Nanobody substitutions against a bacterial cupin type-2 domain-containing protein

The target was a bacterial cupin type-2 domain-containing protein: MILKRAYDVTPQKISTDKVRGVRKRVLIGLKDAPNFVMRLFTVEPGGLIDRHSHPWEHEIFVLKGKLTVLKEQGEETVEEGFYIFVEPNEIHGFRNDTDSEVEFLCLIPKEGGE

The starting binder was this nanobody (VHH): QVQLVESGGGLVQPGGSLRLSCAASGFTISSSMMTWVRQAPGKGPEWIAVIAGDKVFDLTDSTKGRFTISRDNAKNTLYLQMTSLKPEDTALYYCAKLEPAFMIIDYRGPGTQVTVSS

Predicted complex (target, then binder):
Amino acid sequence: MILKRAYDVTPQKISTDKVRGVRKRVLIGLKDAPNFVMRLFTVEPGGLIDRHSHPWEHEIFVLKGKLTVLKEQGEETVEEGFYIFVEPNEIHGFRNDTDSEVEFLCLIPKEGGE
Amino acid sequence: QVQLVESGGGLVQPGGSLRLSCAASGFTISSSMMTWVRQAPGKGPEWIAVIAGDKVFDLTDSTKGRFTISRDNAKNTLYLQMTSLKPEDTALYYCAKLEPAFMIIDYRGPGTQVTVSS
């Protein structure tokens, strides 16, 4: 059994060509769980996770702030308390268009890595 | 600069075998997450398998048990061994390097055509 505060996990800063202004905390990883991974993401103002797709789903819950969800066609802003299901192979991305941090919880199956 | 170049495609009869190669330069395959993806006319992209460290994840049920992803770290080359080929395996096959946090296709090759026909 694991009983820990999420913010006690040291975040990993992610800065790539496709992902910027994002910090990742793996709360429950593959060393602890056999089927799916729980991650906490913090997106800085202006942060971006570019549009992409893959053959597994996301289950997402917005914990803080307003998150812009990038769709194949257009975009939609959701806020704290929204949940998001991204279907396998659905084109998706995320952006923070606000001046405050956005946080969301994300679950993926084990084939999505951590 | 990152480059991926596939080879080994071609015309093959049903039941045949091919080995696709993906030569990588500008990064180290052994420290990267890599995938083979195929694209057939009128279909969306299909991810065949992901290799990450010592782990392999087969992602397309119709190729599981027939297609095997592997790599040769000394040659910095990714492989797809294809056996028991069927007409429905006809597609453009490409390899890709993945961004590890979101599994975004970071770089891909131009692909190699596989055509399975009698």
């Amino acid at each position: 059994m694991i009983l820990k505060r999420a913010y006690d996990v040291t975040p990993q800063k992610i800065s790539t060509d496709k992902v910027r202004g994002v910090r990742k905390r793996v709360l429950i990883g593959l060393k602890d769980a056999p089927n799916f991974v729980m991650r906490l993401f913090t997106v800085e103002p202006g942060g971006l996770i570019d549009r992409h797709s893959h053959p597994w789903e996301h289950e997402i819950f917005v914990l803080k702030g307003k998150l812009t969800v990038l769709k194949e066609q257009g975009e939609e802003t959701v806020e704290e308390g929204f949940y998001i299901f991204v279907e396998p192979n659905e084109i998706h991305g995320f952006r923070n268009d606000t001046d405050s941090e956005v946080e969301f919880l994300c679950l993926i199956p084990k084939e999505g890595g951590e | 600069q990152v480059q991926l170049v596939e080879s080994g495609g071609g015309l093959v009869q049903p039941g045949g075998s091919l080995r696709l190669s993906c030569a990588a330069s500008g990064f180290t395959i052994s420290s990267s997450m890599m995938t083979w993806v195929r694209q057939a006319p009128g279909k969306g992209p299909e991810w065949i398998a992901v290799i990450a460290g010592d782990k392999v994840f087969d992602l397309t049920d119709s190729t599981k048990g027939r297609f095997t992803i592997s790599r040769d770290n000394a040659k910095n080359t990714l492989y797809l061994q294809m056996t028991s080929l069927k007409p429905e395996d006809t597609a453009l096959y490409y390899c890709a390097k993945l961004e590890p946090a979101f599994m975004i296709i970071d770089y891909r090759g131009p692909g190699t055509q596989v055509t399975v026909s009698s």

Residues are numbered sequentially along each chain, not by an antibody scheme. None of these binders was made or assayed, so all structures and binding effects are predictions.

In the starting model, the binder's CDR3 lay across a site with both hydrophobic and polar residues. Its Phe102 sat against target Val19, Val22, Phe41 and Ile49, while its Glu99, Ala101 and Ile104 met the surrounding surface. Further along the loop, Asp106 lay near the like charge of target Asp17, to which binder Tyr107 made a hydrogen bond. Binder Trp47, Phe57, Leu59 and Met103 covered a second patch, formed by target His54 to Trp56 and Lys110 to Gly112.

1. With arginine in place of Leu59 in the binder's CDR2, predicted affinity decreased from that of the starting design. Leucine had rested on target Pro55 and Glu111, and the mutant could not be placed reliably. Arginine might seem a natural partner for Glu111, but the position probably needed nonpolar contact with the proline ring more than an opposite charge.

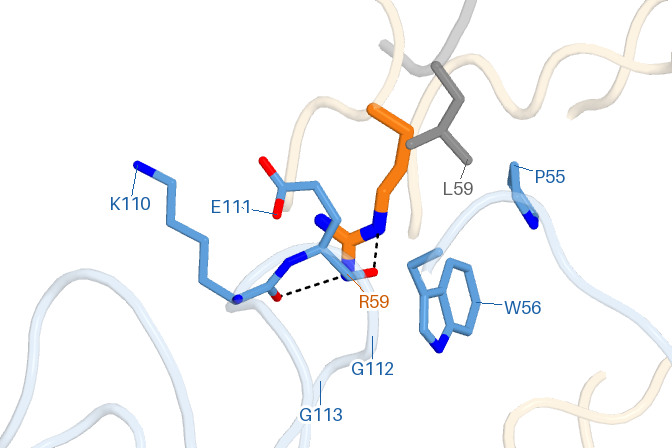
Arginine in place of Leu59, with the old side chain gray, the new one orange, and target residues including Pro55, Trp56 and Glu111 blue. Dashes in these pictures mark polar contacts in a single prediction; a bond that most other predictions lack is treated as absent in the text.

2. Serine in place of Phe102 in CDR3 sent computed binding down sharply. The phenyl ring had touched target Val19, Val22, Phe41 and Ile49, with a backbone hydrogen bond to target His52. No dependable pose emerged for serine, which was presumably too small and polar to fill that hydrophobic space.

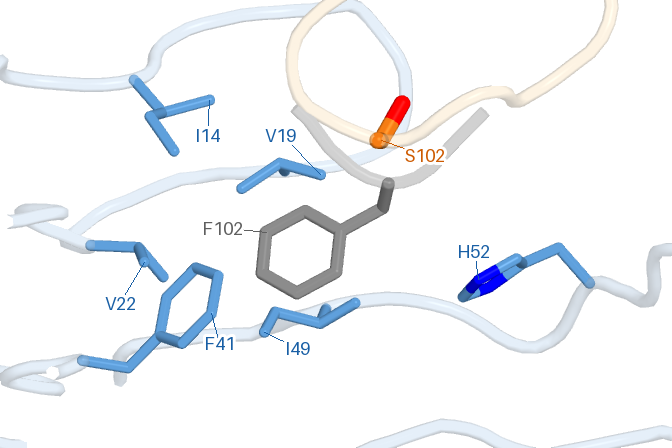
Serine in place of Phe102, near target Val19, Val22, Phe41, Ile49 and His52.

3. Aspartate in place of Ala101 in CDR3 left predicted affinity about the same. It kept the contact with target Ile14 and the backbone hydrogen bond to target Arg39, and added packing and a salt bridge with target Lys24. The cost of stripping water from the two charges may have cancelled the gain. Alanine stayed.

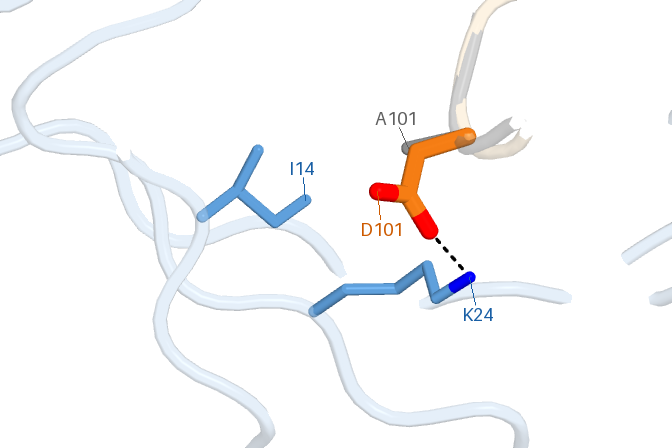
Aspartate in place of Ala101, beside target Ile14 and Lys24.

4. A mutant with aspartate in place of Leu59 in CDR2 showed a large decrease in predicted affinity. Its bound arrangement was uncertain, whereas leucine had lain against target Pro55 and Glu111. A short carboxylate would cover the proline poorly and could repel the glutamate, which may be why it fared worse than arginine.

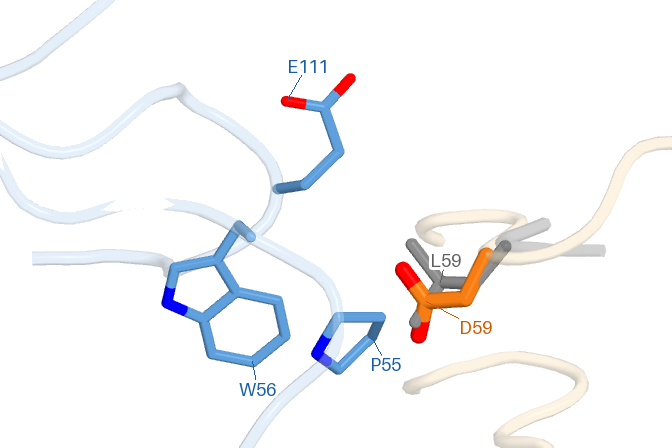
Aspartate in place of Leu59, with target Pro55, Trp56 and Glu111.

5. Computed binding went down with glycine in place of Glu99 in CDR3. The glutamate's contacts with target Thr16 and Val19 disappeared, as did the hydrogen bond from binder Tyr107 to target Asp17. Binder Met33 now reached target Gly113, and binder Pro100 gained contact with target Ile14 and a backbone hydrogen bond to target Lys24. These additions apparently did not make up for a missing side chain and a more flexible loop.

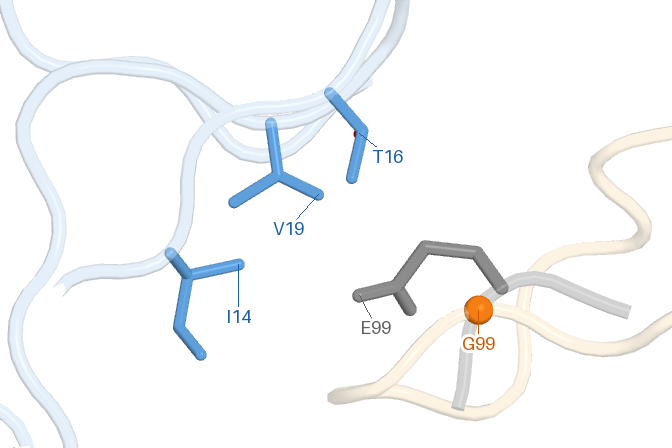
Glycine in place of Glu99, near target Ile14, Thr16 and Val19.

6. Histidine in place of Ile104 in CDR3 decreased predicted affinity greatly. Isoleucine had fitted against target Lys18 and His52, and the mutant gave no trustworthy pose. A flat, polar ring was probably a poor substitute for an aliphatic group along the lysine's carbon chain.

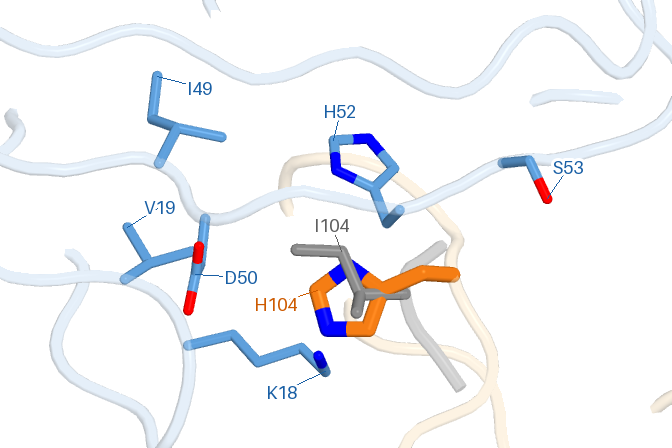
Histidine in place of Ile104, with target Lys18, Asp50 and His52 among its neighbors.

7. With tryptophan in place of Phe102 in CDR3, predicted affinity increased greatly. The residue kept its contacts with target Val19, Phe41 and Ile49 and its backbone hydrogen bond to His52. It lost target Val22, but now also lay against target His52, His58, Phe94, Phe104 and Cys106. The larger indole seemed to fill a pocket, rich in aromatic rings, that phenylalanine had only partly occupied. This mutant replaced the starting design as the running best.

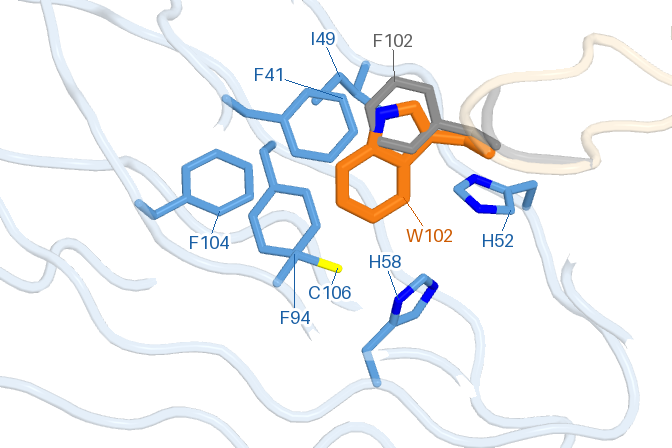
Tryptophan in place of Phe102, among target Phe41, Ile49, His52, His58, Phe94, Phe104 and Cys106.

8. Valine in place of Ile29 in CDR1 made no appreciable difference to computed binding. Neither residue had a lasting contact with the target, so trimming one carbon probably mattered little. The running best kept isoleucine.

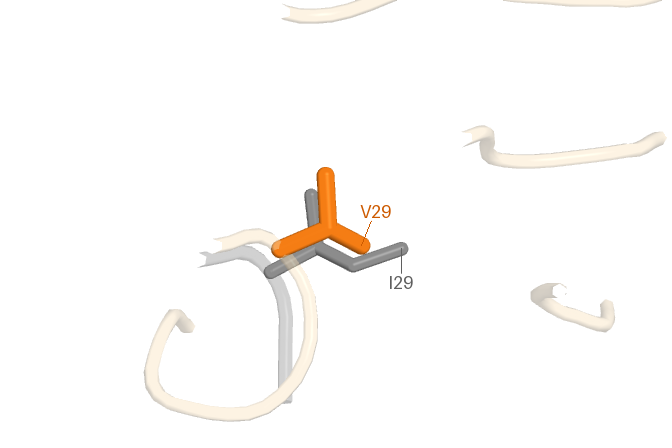
Valine in place of Ile29, with no target residue close enough to be drawn.

9. Glutamine in place of Ile104 in CDR3 brought computed binding far down. Isoleucine's contacts had been with target Lys18 and His52, and the mutant's could not be assigned reliably. Together with the histidine result, this suggested a need for nonpolar packing, even though both target partners had polar side chains.

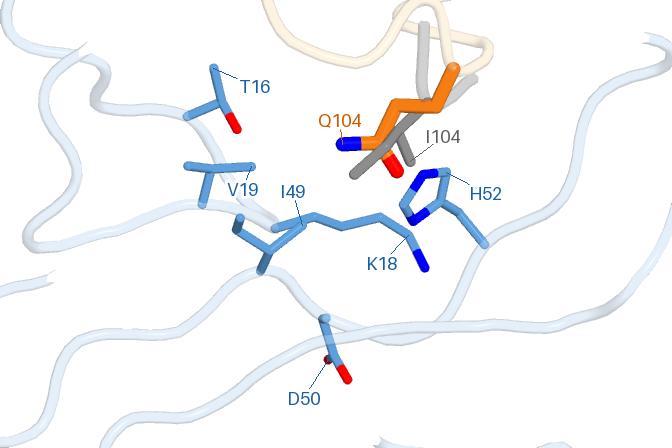
Glutamine in place of Ile104, near target Lys18, Val19, Asp50 and His52.

10. Predicted affinity decreased with valine in place of Leu59 in CDR2. In the running best, leucine touched target Trp56 as well as Pro55 and Glu111, while valine reached only Pro55. Being hydrophobic was evidently not enough when the side chain was too short to span the patch.

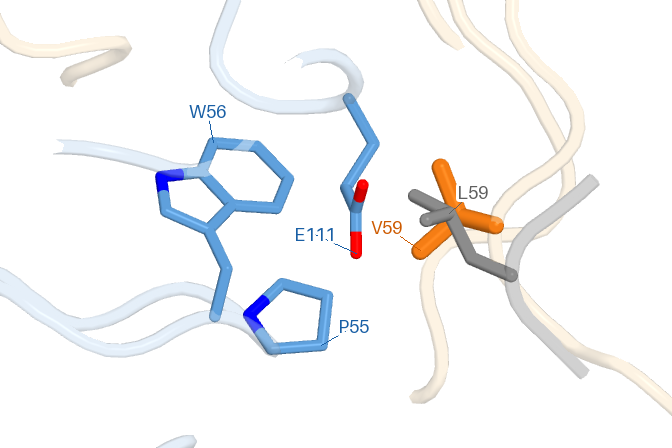
Valine in place of Leu59, beside target Pro55, Trp56 and Glu111.

11. Leucine in place of Glu99 in CDR3 caused a steep decrease in predicted affinity. Glutamate had leaned on target Thr16 and Val19, neighbors that might seem to suit leucine, yet no convincing complex was obtained. The contacts did not explain this, although glutamate's unbranched stem or its charge may have helped the loop hold its shape.

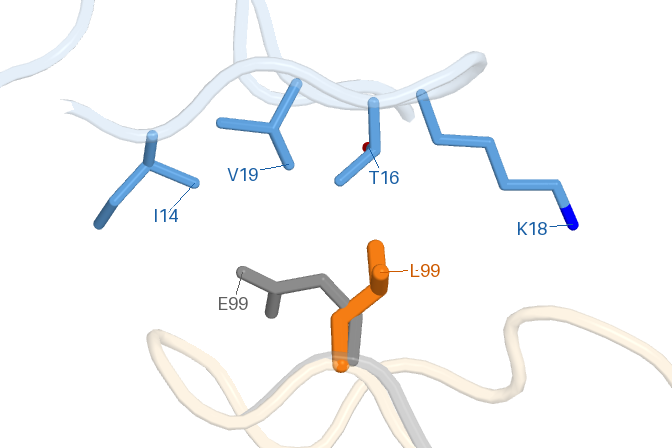
Leucine in place of Glu99, with target Ile14, Thr16, Lys18 and Val19.

12. With alanine in place of Lys55 in CDR2, computed binding held roughly steady. Lysine had touched target Leu30, and alanine made no consistent contact, so that interaction appeared to contribute little. The substitution was not carried forward.

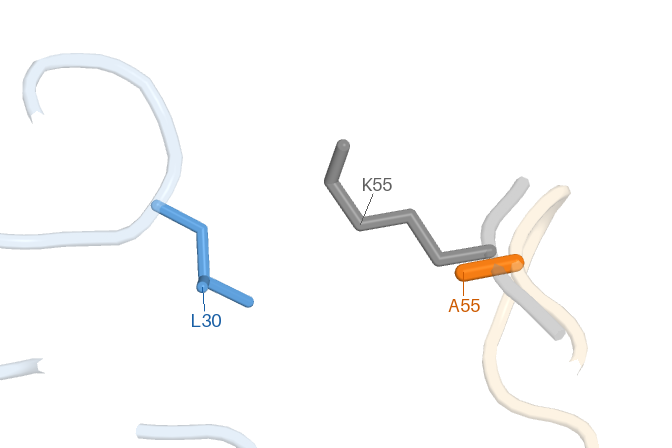
Alanine in place of Lys55, near target Leu30.

13. Tyrosine in place of Trp102 in CDR3 decreased predicted affinity sharply. Tryptophan had spanned the target pocket from Val19 and Phe41 to His58, Phe94 and Phe104, while the tyrosine mutant had no well-defined pose. Like phenylalanine, tyrosine offered a smaller ring, and its hydroxyl may also have been costly to bury.

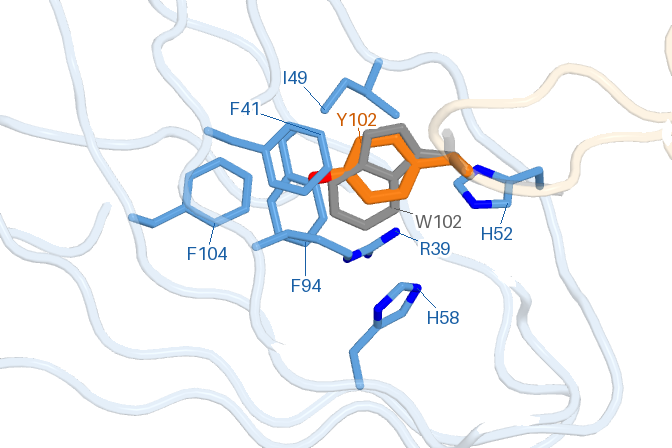
Tyrosine in place of Trp102, with target residues including Phe41, His52, His58, Phe94 and Phe104.

14. Computed binding went down a long way with threonine in place of Trp102. The indole's extensive pocket contacts gave way to a complex too uncertain to interpret. As with serine earlier, a small hydroxyl-bearing residue probably left most of the cavity empty.

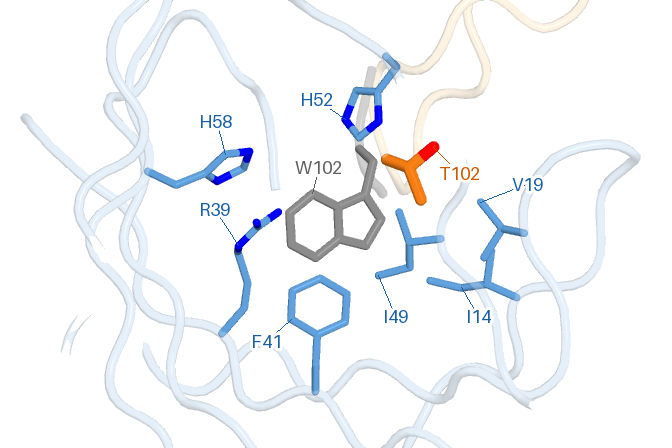
Threonine in place of Trp102, near target Val19, Phe41, Ile49, His52 and His58.

15. For methionine in place of Leu59 in CDR2, predicted affinity decreased. Both residues touched target Pro55, Trp56 and Glu111, so the contacts alone gave no reason. Methionine's more flexible chain may have fitted less snugly or cost more to hold still.

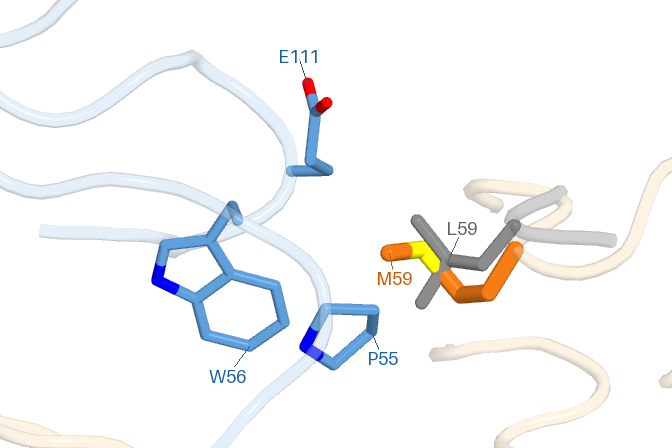
Methionine in place of Leu59, beside target Pro55, Trp56 and Glu111.

16. With alanine in place of Met33 in CDR1, computed binding went up. Neither side chain held a steady contact with the target, leaving the cause unclear. The position lay near the target's terminal Gly113 and Glu114, where less bulk might have eased crowding. This mutant, which also carried Trp102, became the running best.

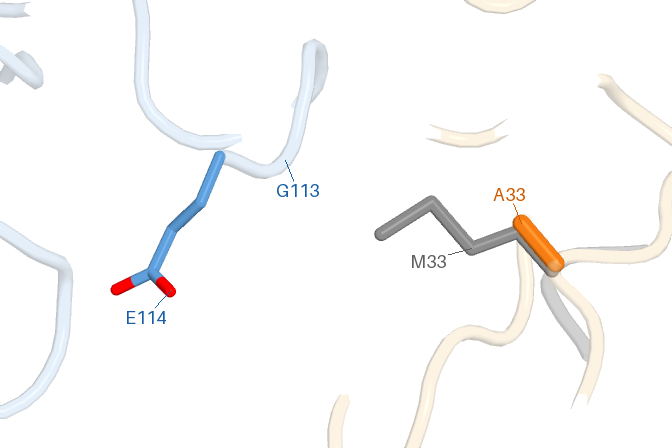
Alanine in place of Met33, near target Gly113 and Glu114.

17. Alanine in place of Val56 in CDR2 increased predicted affinity. Neither residue engaged the target consistently, but binder Leu59 regained its contact with target Trp56, which had come and gone between models. A small adjustment of CDR2 was one possible explanation. The substitution joined Ala33 and Trp102 in the running best.

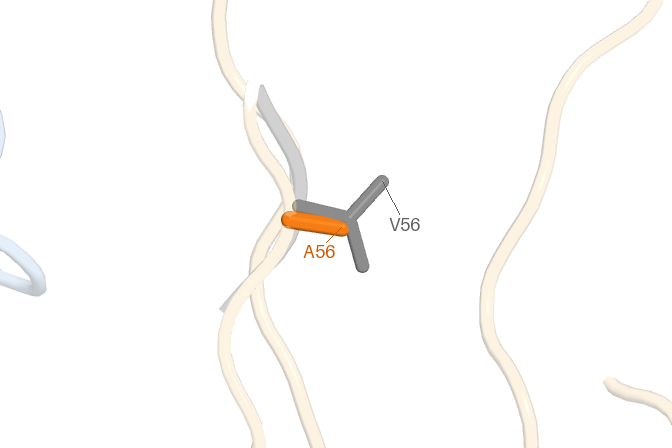
Alanine in place of Val56, with no target residue near enough to be shown.

18. Valine in place of Trp102 in CDR3 drove computed binding down steeply. In this background, tryptophan touched target Val19, Phe41, Ile49, His52, His58, Phe94 and Phe104. Valine kept only Phe41 and lost the backbone hydrogen bond to His52. Binder Glu99 also lost target Val19, and the backbone hydrogen bond of binder Ala101 moved from target Arg39 to Lys24. The indole therefore seemed to position the surrounding loop as well as fill the pocket.

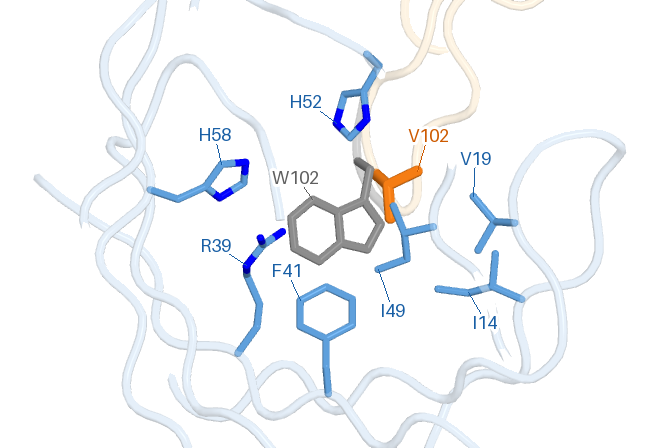
Valine in place of Trp102, with target residues including Val19, Arg39, Phe41 and His52.

19. Serine in place of Glu99 in CDR3 produced a large decrease in predicted affinity. Where glutamate had rested on target Thr16 and Val19, serine only grazed Thr16. Binder Pro100 gained a backbone hydrogen bond to target Lys24, as it had in the glycine mutant, and binder Trp102 lost its own to target His52. Shortening this side chain may have let CDR3 slip from its preferred position.

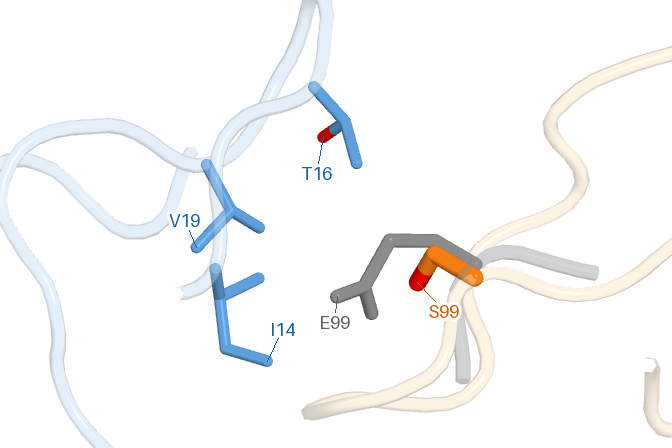
Serine in place of Glu99, near target Ile14, Thr16 and Val19.

The best design overall was mutant 17, with alanine in place of Met33, alanine in place of Val56 and tryptophan in place of Phe102. Its predicted affinity was far higher than that of the starting design, and its interface was modelled with confidence.

Its sequence was: QVQLVESGGGLVQPGGSLRLSCAASGFTISSSAMTWVRQAPGKGPEWIAVIAGDKAFDLTDSTKGRFTISRDNAKNTLYLQMTSLKPEDTALYYCAKLEPAWMIIDYRGPGTQVTVSS

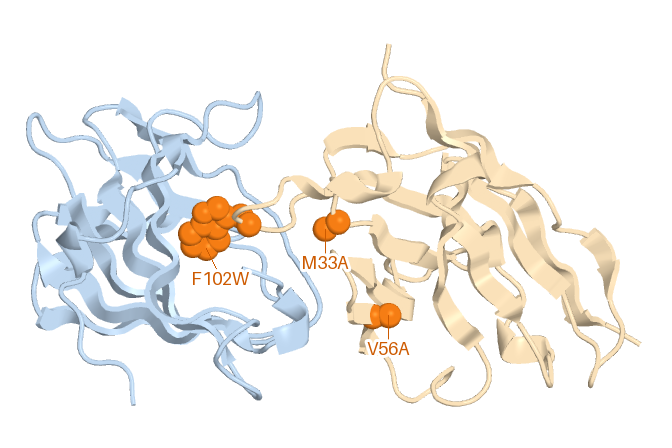
The whole final complex, with the target pale blue, the binder pale orange, and the side chains that differ from the start as orange spheres.

Above all, the predictions favored tryptophan at binder position 102, filling the pocket lined by target Val19, Phe41, Ile49, His52, His58, Phe94 and Phe104. Around it they favored Glu99 against target Thr16 and Val19, and nonpolar Ile104 against target Lys18 and His52. Backbone hydrogen bonds from binder positions 101 and 102 tied the loop to target Arg39 and His52. At the second patch, leucine was the best residue tried at binder position 59, covering target Pro55, Trp56 and Glu111. Binder Trp47, Phe57 and Met103 also covered that patch, but were never varied.

Away from the steady contacts, the predictions favored alanine at binder positions 33 and 56. They were indifferent to the substitutions tried at 29, 55 and 101, even one that added a salt bridge. The changes to avoid, by computed binding, were smaller residues at 102, including other aromatics; polar residues at 104; charged, shorter or more flexible residues at 59; and glycine, serine or leucine in place of Glu99.